Antibody Fv variants against the PH domain of mouse FYVE, RhoGEF and PH domain-containing protein 2

Target (residues written without a prefix): QSLVCSFLQLIGDKCSRSLPRSWCVIPRDDPLVLYVYAAPQDTKAHTSIPLLGYQVISGPQGDPRVFQLQQSGQQYTFKAESVELQGRWVTAIKRAAS

Starting Fv (H: for heavy, L: for light, each chain numbered sequentially): VH: EVQLVQSGAEVKKPGSSVKVSCKASGGDSSNYAFSWVRQAPGQGLEWMGVIILINGNTNYAQKFQGRVTITADESTSTAYMELSSLRSEDTAVYYCARGGLFRQYFESWGQGTLVTVSS VL: NFMLTQPHSVSESPGKTVTISCTRSSGSIDRSYVQWYQQRPGSAPTTVIYEDSKRPSGVPDRFSGSIDSSSNSASLTISGLKTEDEADYYCQSIDGRVGTNVFGGGTKLTVL

Predicted structure:
């Protein structure tokens, strides 16, 4: 059971270098953590991102599928598969970060 | 196939700082995370923290928060660990360890760097 | 946030089988992968099992890893023990709530 799940692609902030997409989940029973999986069928995450304290930046440089997570000295830039999914991610993370 | 080569042993006085380097050869450096793990004499492995090369993000074990700084130079594929306010209890072998981006395991380990803290 | 508990030492004869346990103190062992590392005296650790049960290239199939959800533990099993297997063994997993790595306390394997 998840608040949001989809593929996300991590983007480097200096270039458009493509990285493989990852299956990402914010579960309903642990909604303060974004879990990262290799594939949707996997039962264990490769890693996780604790969300408390992150600022969420929607659509940097005008790309509506992209969002950034930022806090002191740390950031992630993710691209969602659709504008609708981007909006769902931004909403869920804003709730977890507050 | 990937080799992690660390800087040489150091002898330090209490209250000082040490900076250990870890240079990786081979592979795509942008997809990696470097952890630092130490081992005091006769003791087990203790994780200190990690840096993710693509974005420079770090995360530290609470025990070392405020004393450890992990940095990297992506152009040279080198990670650094600096530990400040050294005490005799910081005498240990310091290992760098590298895993894939978003991976939980360490595929490669450096040879270790002995840091001795004594007056 | 949690501990991984291993026996301090185990011993067994050449040719026999040994199992080293790794018990998670809180939260489910199934939430994160478990890794196992071998450290021979005077050497850096090397990976013998990753992602619960997978072996890196070059690790013999007599090394195996498993998870027991009911006891909230992982196990490293080494069959056909050889004297070169004498080493310290560490389990490791992540704490997803804080994004940190946790090592077990280590197990000294003696091959008599």
């Amino acid at each position: 059971q998840s608040l949001v799940c989809s593929f996300l692609q991590l983007i480097g902030d200096k270039c458009s270098r493509s990285l493989p997409r990852s299956w990402c989940v914010i579960p309903r029973d642990d909604p303060l953590v974004l879990y990262v999986y290799a594939a949707p069928q996997d039962t264990k995450a490769h890693t996780s991102i604790p969300l408390l304290g992150y600022q969420v930046i929607s659509g940097p440089q005008g790309d509506p599928r992209v969002f950034q997570l930022q806090q002191s000295g740390q950031q992630y830039t993710f691209k969602a598969e659709s504008v609708e999914l981007q909006g769902r991610w931004v909403t869920a993370i804003k709730r977890a970060a507050s | 196939e990937v080799q992690l080569v660390q800087s040489g042993a150091e002898v330090k006085k209490p209250g000082s700082s040490v900076k250990v380097s870890c240079k990786a050869s081979g592979g795509d450096s942008s997809n990696y995370a470097f952890s630092w793990v130490r081992q005091a004499p006769g003791q087990g492995l203790e994780w200190m923290g990690v840096i993710i090369l693509i974005n420079g993000n770090t995360n530290y074990a609470q025990k070392f928060q405020g004393r450890v700084t992990i940095t990297a130079d992506e152009s040279t594929s080198t990670a650094y660990m600096e530990l400040s306010s050294l005490r005799s209890e910081d005498t240990a072998v310091y290992y760098c360890a590298r895993g894939g981006l978003f991976r939980q395991y360490f595929e490669s380990w450096g040879q270790g760097t002995l840091v001795t803290v004594s007056s | 946030n949690f501990m991984l508990t291993q026996p301090h030492s185990v011993s067994e004869s050449p040719g026999k089988t040994v199992t080293i346990s790794c018990t998670r103190s809180s939260g489910s062992i199934d939430r994160s992968y478990v890794q196992w590392y071998q450290q021979r005296p005077g050497s850096a650790p090397t990976t013998v099992i990753y992602e619960d049960s997978k072996r890196p290239s070059g690790v013999p199939d007599r090394f195996s890893g498993s998870i027991d959800s009911s006891s909230n533990s992982a196990s490293l099993t080494i069959s056909g023990l050889k004297t070169e297997d004498e080493a310290d063994y560490y389990c490791q997993s992540i704490d997803g709530r804080v994004g940190t790595n946790v090592f077990g306390g280590g197990t000294k394997l003696t091959v008599l």

Every structure and binding outcome described here was predicted by computation, and none was measured.

Trial 1. The sequence containing H:S30R and L:D52Y was predicted to bind far more loosely than the template, the best design so far and here the starting Fv. H:S30 in CDR-H1 had hydrogen-bonded to R17, and L:D52 in CDR-L2 had formed a salt bridge with K44. The variant could not be placed reliably. Adding positive charge near R17 and removing negative charge near K44 were both plausible penalties.

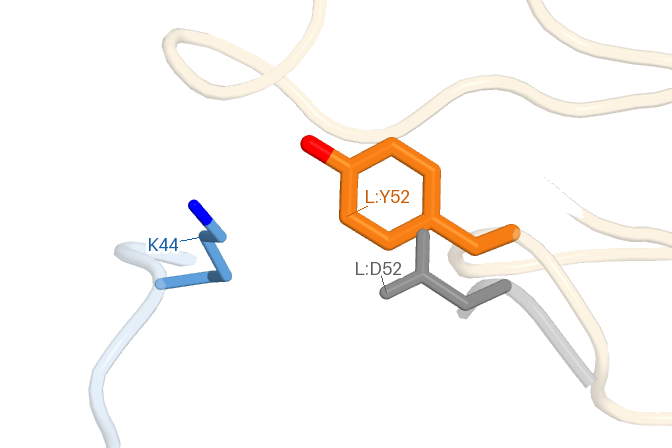
L:D52Y beside K44, with the old side chain gray, the new one orange and the target blue. Dashes in these pictures mark polar contacts in a single prediction; the text counts only contacts that most of the models share.

Trial 2. With H:R103S, H:Q104Y and H:E107D, all in CDR-H3, computed binding came out about equal to the template, which was kept. H:S103 lay against H46 as the arginine had. H:Y104 traded packing with H46 and hydrogen bonds to the A45 and H46 backbone for contact with T47, while H:F102 gained F78. Neither acid at H:107 engaged the target steadily. The gains and losses may have cancelled.

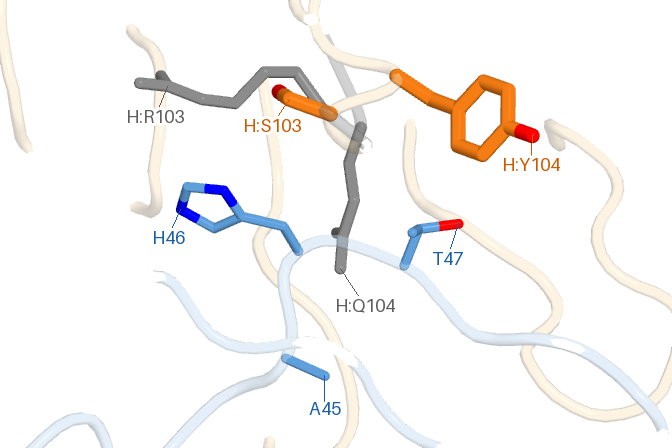
H:Q104Y and H:R103S with target A45, H46 and T47.

Trial 3. H:N55V and L:D52Y appeared to leave predicted affinity far lower, and no dependable complex emerged. Valine could not supply the side-chain hydrogen bond from H:N55 in CDR-H2 to the Q75 backbone, and tyrosine again removed the charge facing K44. Either loss could have mattered.

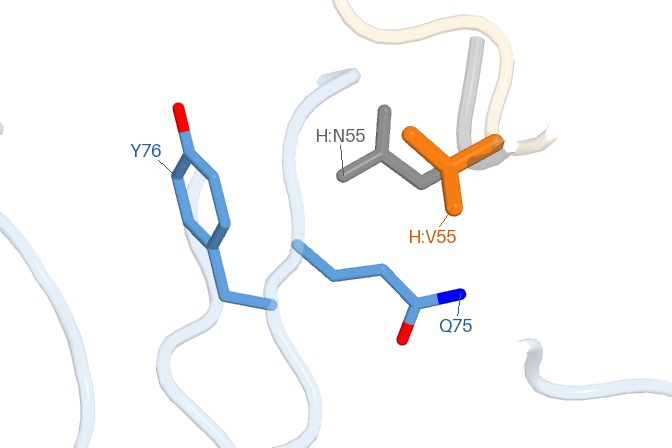
H:N55V, laid onto the template's pose, with target Q75 and Y76.

Trial 4. With H:I54N and H:F102V included, the binder was expected to underperform the template badly. H:I54 in CDR-H2 had rested on G12 and L19, and H:F102 on L10, V36 and T47. The variant's placement was uncertain, but making one side chain polar and the other smaller probably reduced hydrophobic burial.

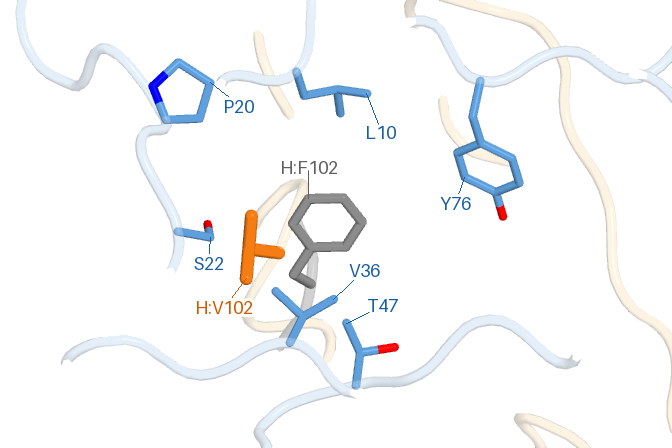
H:F102V among target residues including L10, V36 and T47.

Trial 5. For L:D52Y with L:G96Q, predicted affinity was flagged as sharply down. L:G96 in CDR-L3 had hydrogen-bonded through its backbone to S48, but the new model was too uncertain to show contacts. Every variant so far carrying L:D52Y had fared very poorly, casting suspicion on that change, although it was never made alone.

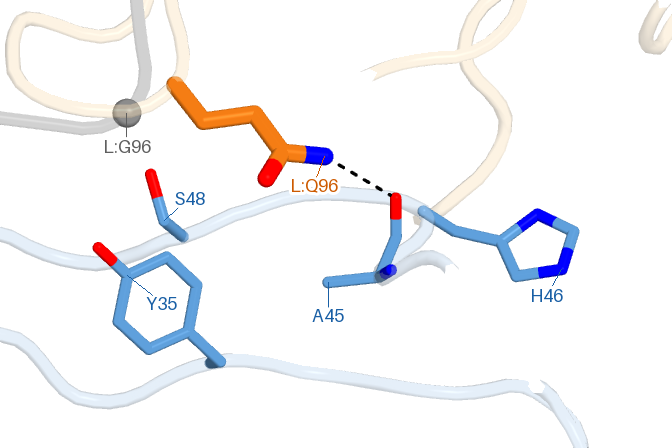
L:G96Q with target Y35, A45, H46 and S48.

Trial 6. The takeaway for L:I94H and L:G99R was that predicted binding improved greatly. In CDR-L3, L:I94 had only grazed H46, and L:G99 had only grazed P50. Now L:H94 packed against T47 and hydrogen-bonded to it, while L:R99 hydrogen-bonded to Q74 and Y76. H:F102 exchanged L10 for F78, and L:D52 lost its packing with K44 but kept the salt bridge. Giving polar target groups new partners likely explained the gain, and both changes entered the template.

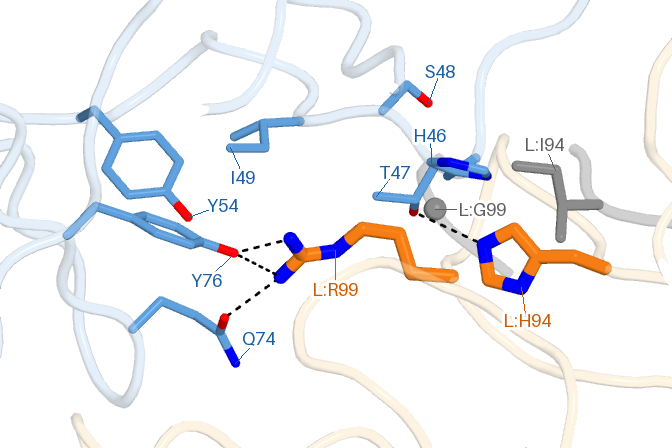
L:G99R and L:I94H with target residues including T47, Q74 and Y76.

Trial 7. The sequence containing H:T58K and H:F102L was modelled as binding more loosely than the new template. H:K58 in CDR-H2 preserved the backbone hydrogen bond to Q74. H:L102 retained T47 but no longer reached V36 or F78, suggesting that the aromatic ring filled this hydrophobic patch better. L:H94 also lost its hold on T47, and the H:N55 backbone its bond to Q75.

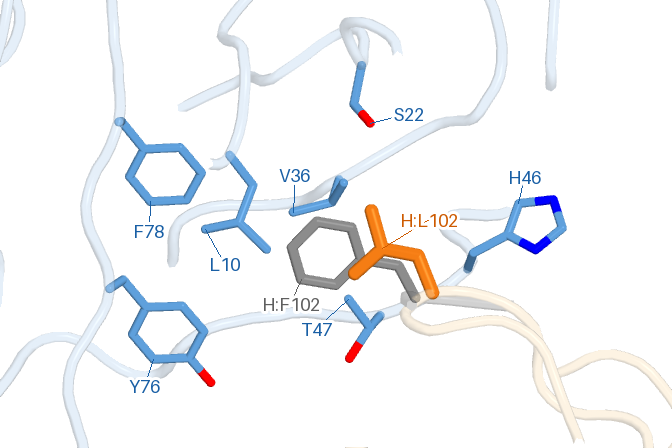
H:F102L among target residues including V36, T47 and F78.

Trial 8. With H:L101Y and L:S32E, predicted binding came out much weaker. The direct contacts did not explain this: H:Y101 in CDR-H3 still met L10 and L19, and the L:E32 backbone in CDR-L1 still bonded to K44. Elsewhere, despite some gains, L:Y33 left H46, and hydrogen bonds disappeared from L:H94 to T47 and from the H:N55 backbone to Q75. The larger side chains may have shifted the fit.

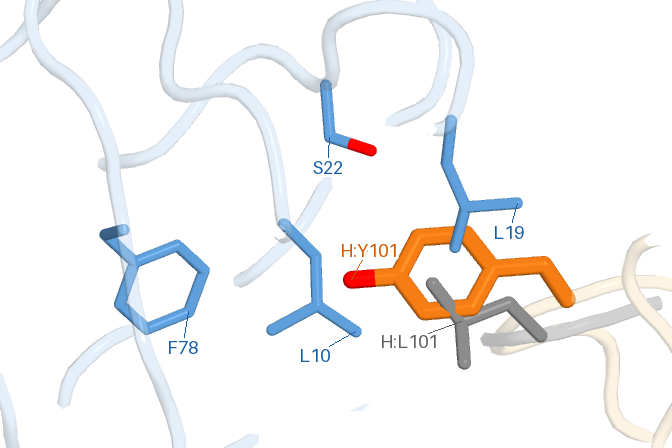
H:L101Y with target L10, L19, S22 and F78.

Trial 9. L:S53N and L:H94Y seemed to leave computed affinity lower. Position L:53 in CDR-L2 had no lasting target contact before or after, and L:Y94 kept both the packing and the hydrogen bond with T47. The contacts offered no explanation for the decline.

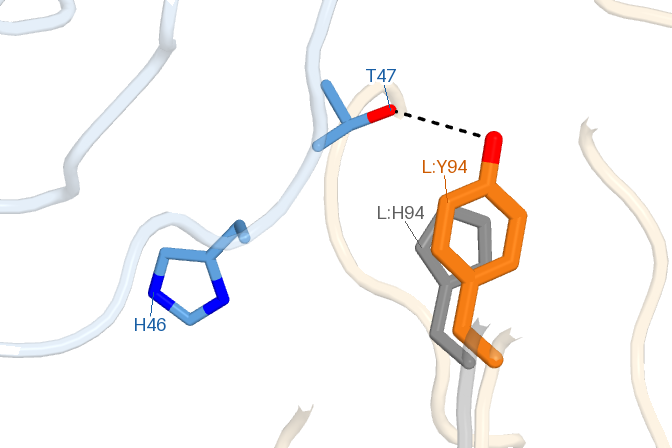
L:H94Y with target H46 and T47.

Trial 10. Carrying H:I54L, L:D52N and L:G96Q, the binder was expected to fall far behind the template. H:L54 added L10 and I11 to its contacts, and L:Q96 reached A45 and T47 while keeping the S48 bond. However, neutral L:N52 only brushed K44, the L:S32 backbone released K44, and framework residue H:E74 lost its salt bridge with R17. Extra packing apparently could not repay the lost charge pairs.

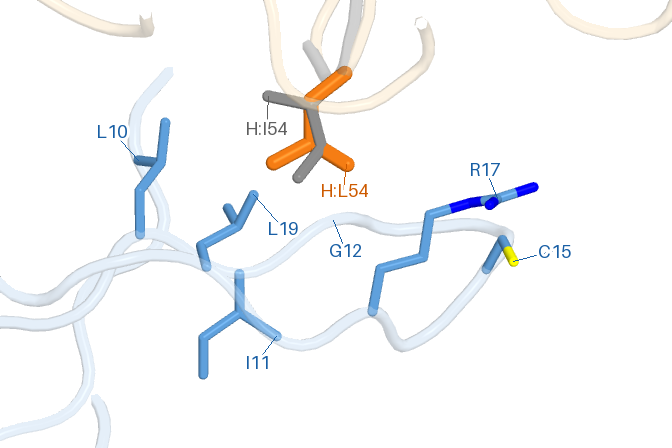
H:I54L with target residues including L10, I11, G12 and L19.

Trial 11. For H:G100E, H:L101I and L:G96L, predicted affinity was flagged as up, and all three joined the template. L:L96 kept the backbone bond to S48 and added packing against T47, a plausible benefit of replacing glycine with a nonpolar side chain. H:I101 held L10 but gave up L19, while H:100 in CDR-H3 remained without a steady contact. H:F102 regained L10, and H:D28 in CDR-H1 formed a salt bridge with R17. No single change could be credited.

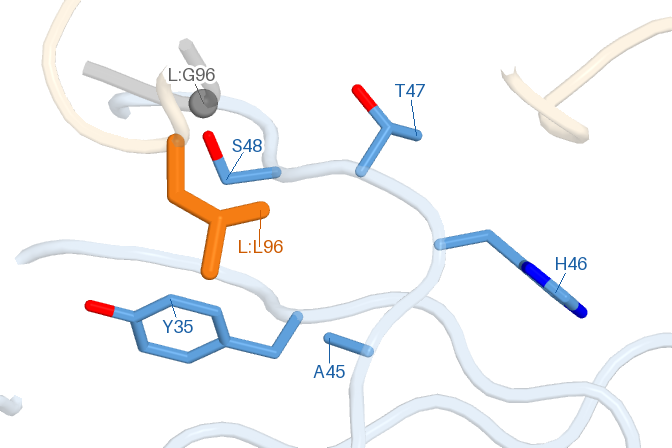
L:G96L with target residues including A45, T47 and S48.

Trial 12. The takeaway for L:L96D and L:R97K was that modelled binding deteriorated severely. L:D96 lost the T47 packing and the S48 hydrogen bond, and L:K97 lost the arginine's faint contact with P50. L:H94 also disengaged from T47, and H:D28 from R17. A carboxylate, costly to remove from water, may have suited the leucine's site poorly and unsettled CDR-L3.

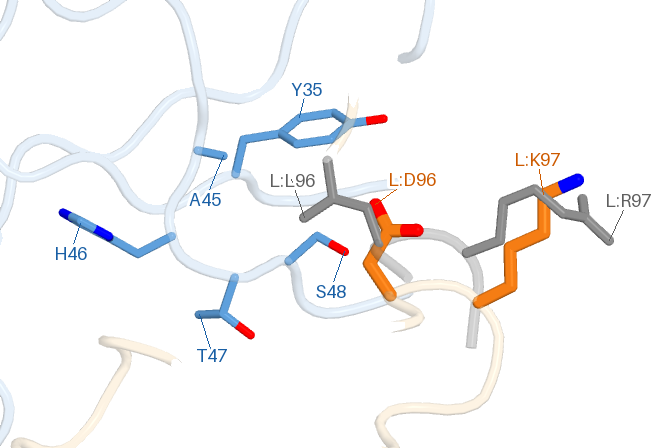
L:L96D and L:R97K with target residues including T47 and S48.

Trial 13. The sequence containing H:N31G, H:R103G and L:H94M was predicted to bind more loosely. The glycines removed the contact of H:N31 in CDR-H1 with L19, and the packing and hydrogen bond of H:R103 with H46. L:M94 touched T47 without hydrogen-bonding to it, and H:F102 lost F78. New contacts from H:I54 to D13 and S18 and from L:R31 to Y35 apparently did not compensate.

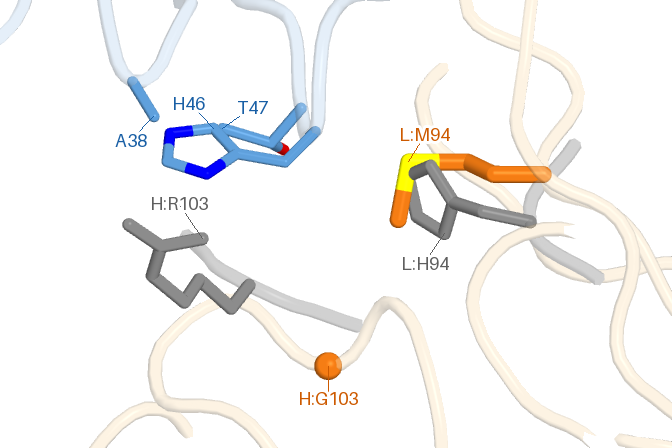
L:H94M and H:R103G with target A38, H46 and T47.

Trial 14. With L:H94Y and L:R99G, computed binding came out weaker. Tyrosine again preserved the T47 contacts, but L:G99 had no side chain to lie against P50 or bond to Y76. H:D28 lost R17 and H:F102 lost F78, though H:I54 gained contacts. Removing the arginine was a likely cost, but L:H94Y had also accompanied the decline in trial 9.

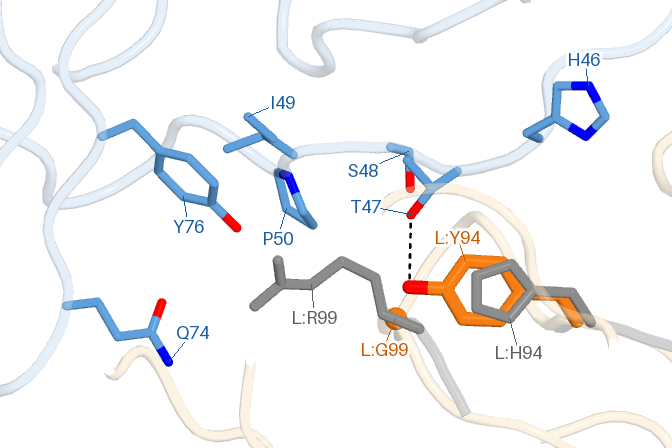
L:H94Y and L:R99G with target residues including T47, P50 and Y76.

Trial 15. H:I54L, H:R103Y and L:Y33L appeared to leave predicted affinity lower. H:L54 exchanged L19 for I11, and H:Y103 stayed against H46 without the hydrogen bond. L:L33 in CDR-L1 still met K44 and H46, though perhaps less snugly than the flat tyrosine ring. These modest differences did not identify a cause.

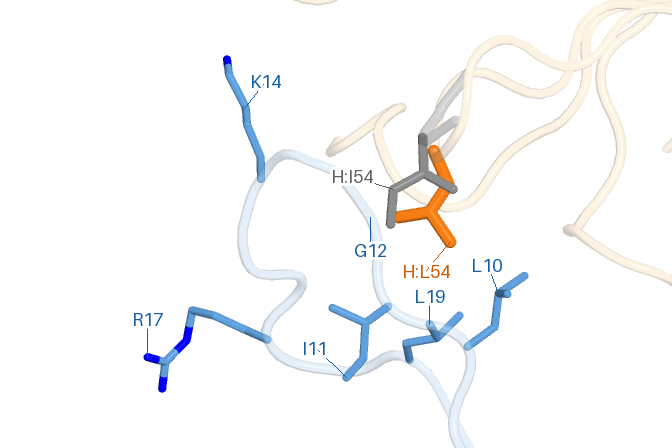
H:I54L with target residues including L10, I11, G12 and L19.

Trial 16. With H:R103T, L:I29V and L:S32T included, the binder was expected to track the template closely, and the changes were not carried forward. H:T103 retained packing with H46 but lost the hydrogen bond. In CDR-L1, L:T32 kept its backbone bond to K44, and L:V29 formed one where isoleucine had only skimmed that residue. Additions such as a hydrogen bond from L:E51 to H46 may have offset the losses, which included the H:F102 contact with F78.

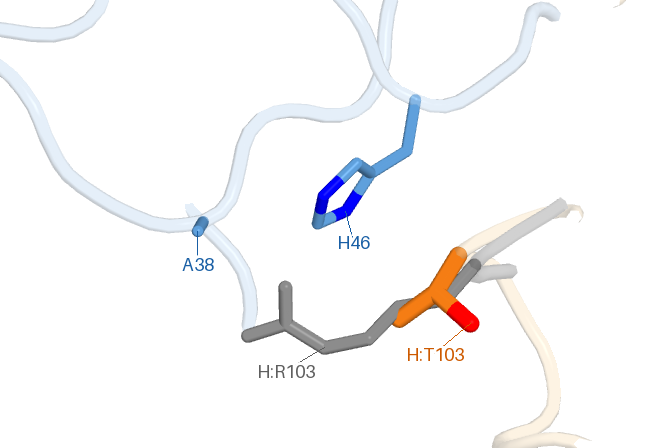
H:R103T with target A38 and H46.

The best design overall was that of trial 11, predicted to bind far better than the start. It carried H:G100E, H:L101I, L:I94H, L:G96L and L:G99R.

Final Fv: VH: EVQLVQSGAEVKKPGSSVKVSCKASGGDSSNYAFSWVRQAPGQGLEWMGVIILINGNTNYAQKFQGRVTITADESTSTAYMELSSLRSEDTAVYYCARGEIFRQYFESWGQGTLVTVSS VL: NFMLTQPHSVSESPGKTVTISCTRSSGSIDRSYVQWYQQRPGSAPTTVIYEDSKRPSGVPDRFSGSIDSSSNSASLTISGLKTEDEADYYCQSHDLRVRTNVFGGGTKLTVL

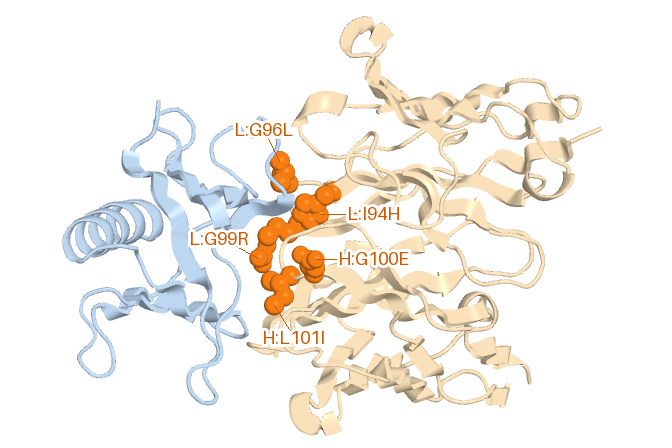
The final complex, with the target pale blue, the binder pale orange and side chains that differ from the start as orange spheres.

Taken together, the predictions favored a CDR-L3 that engaged the target's strands: histidine at L:94 bonding to T47, a nonpolar leucine at L:96 covering T47 while its backbone held S48, and a long hydrogen-bond donor, arginine, at L:99 reaching P50 and Y76. On the heavy chain they favored aromatic H:F102 against L10, V36, T47 and F78, with aliphatic H:I54 and H:I101 also around L10. Polar contacts completed the interface, with acidic L:D52 facing K44, H:D28 facing R17, and H:N55, H:N57 and H:T58 along Q74 and Q75. L:Y33 and H:R103 lay against H46, although serine and threonine at H:103 both appeared in variants that held level.

The predictions disfavored variants that removed the acid at L:52, shrank H:F102, put tyrosine at H:101 or aspartate at L:96, or replaced H:I54, L:H94 or L:R99. Because changes always came in groups, each of these single-position preferences remained an inference.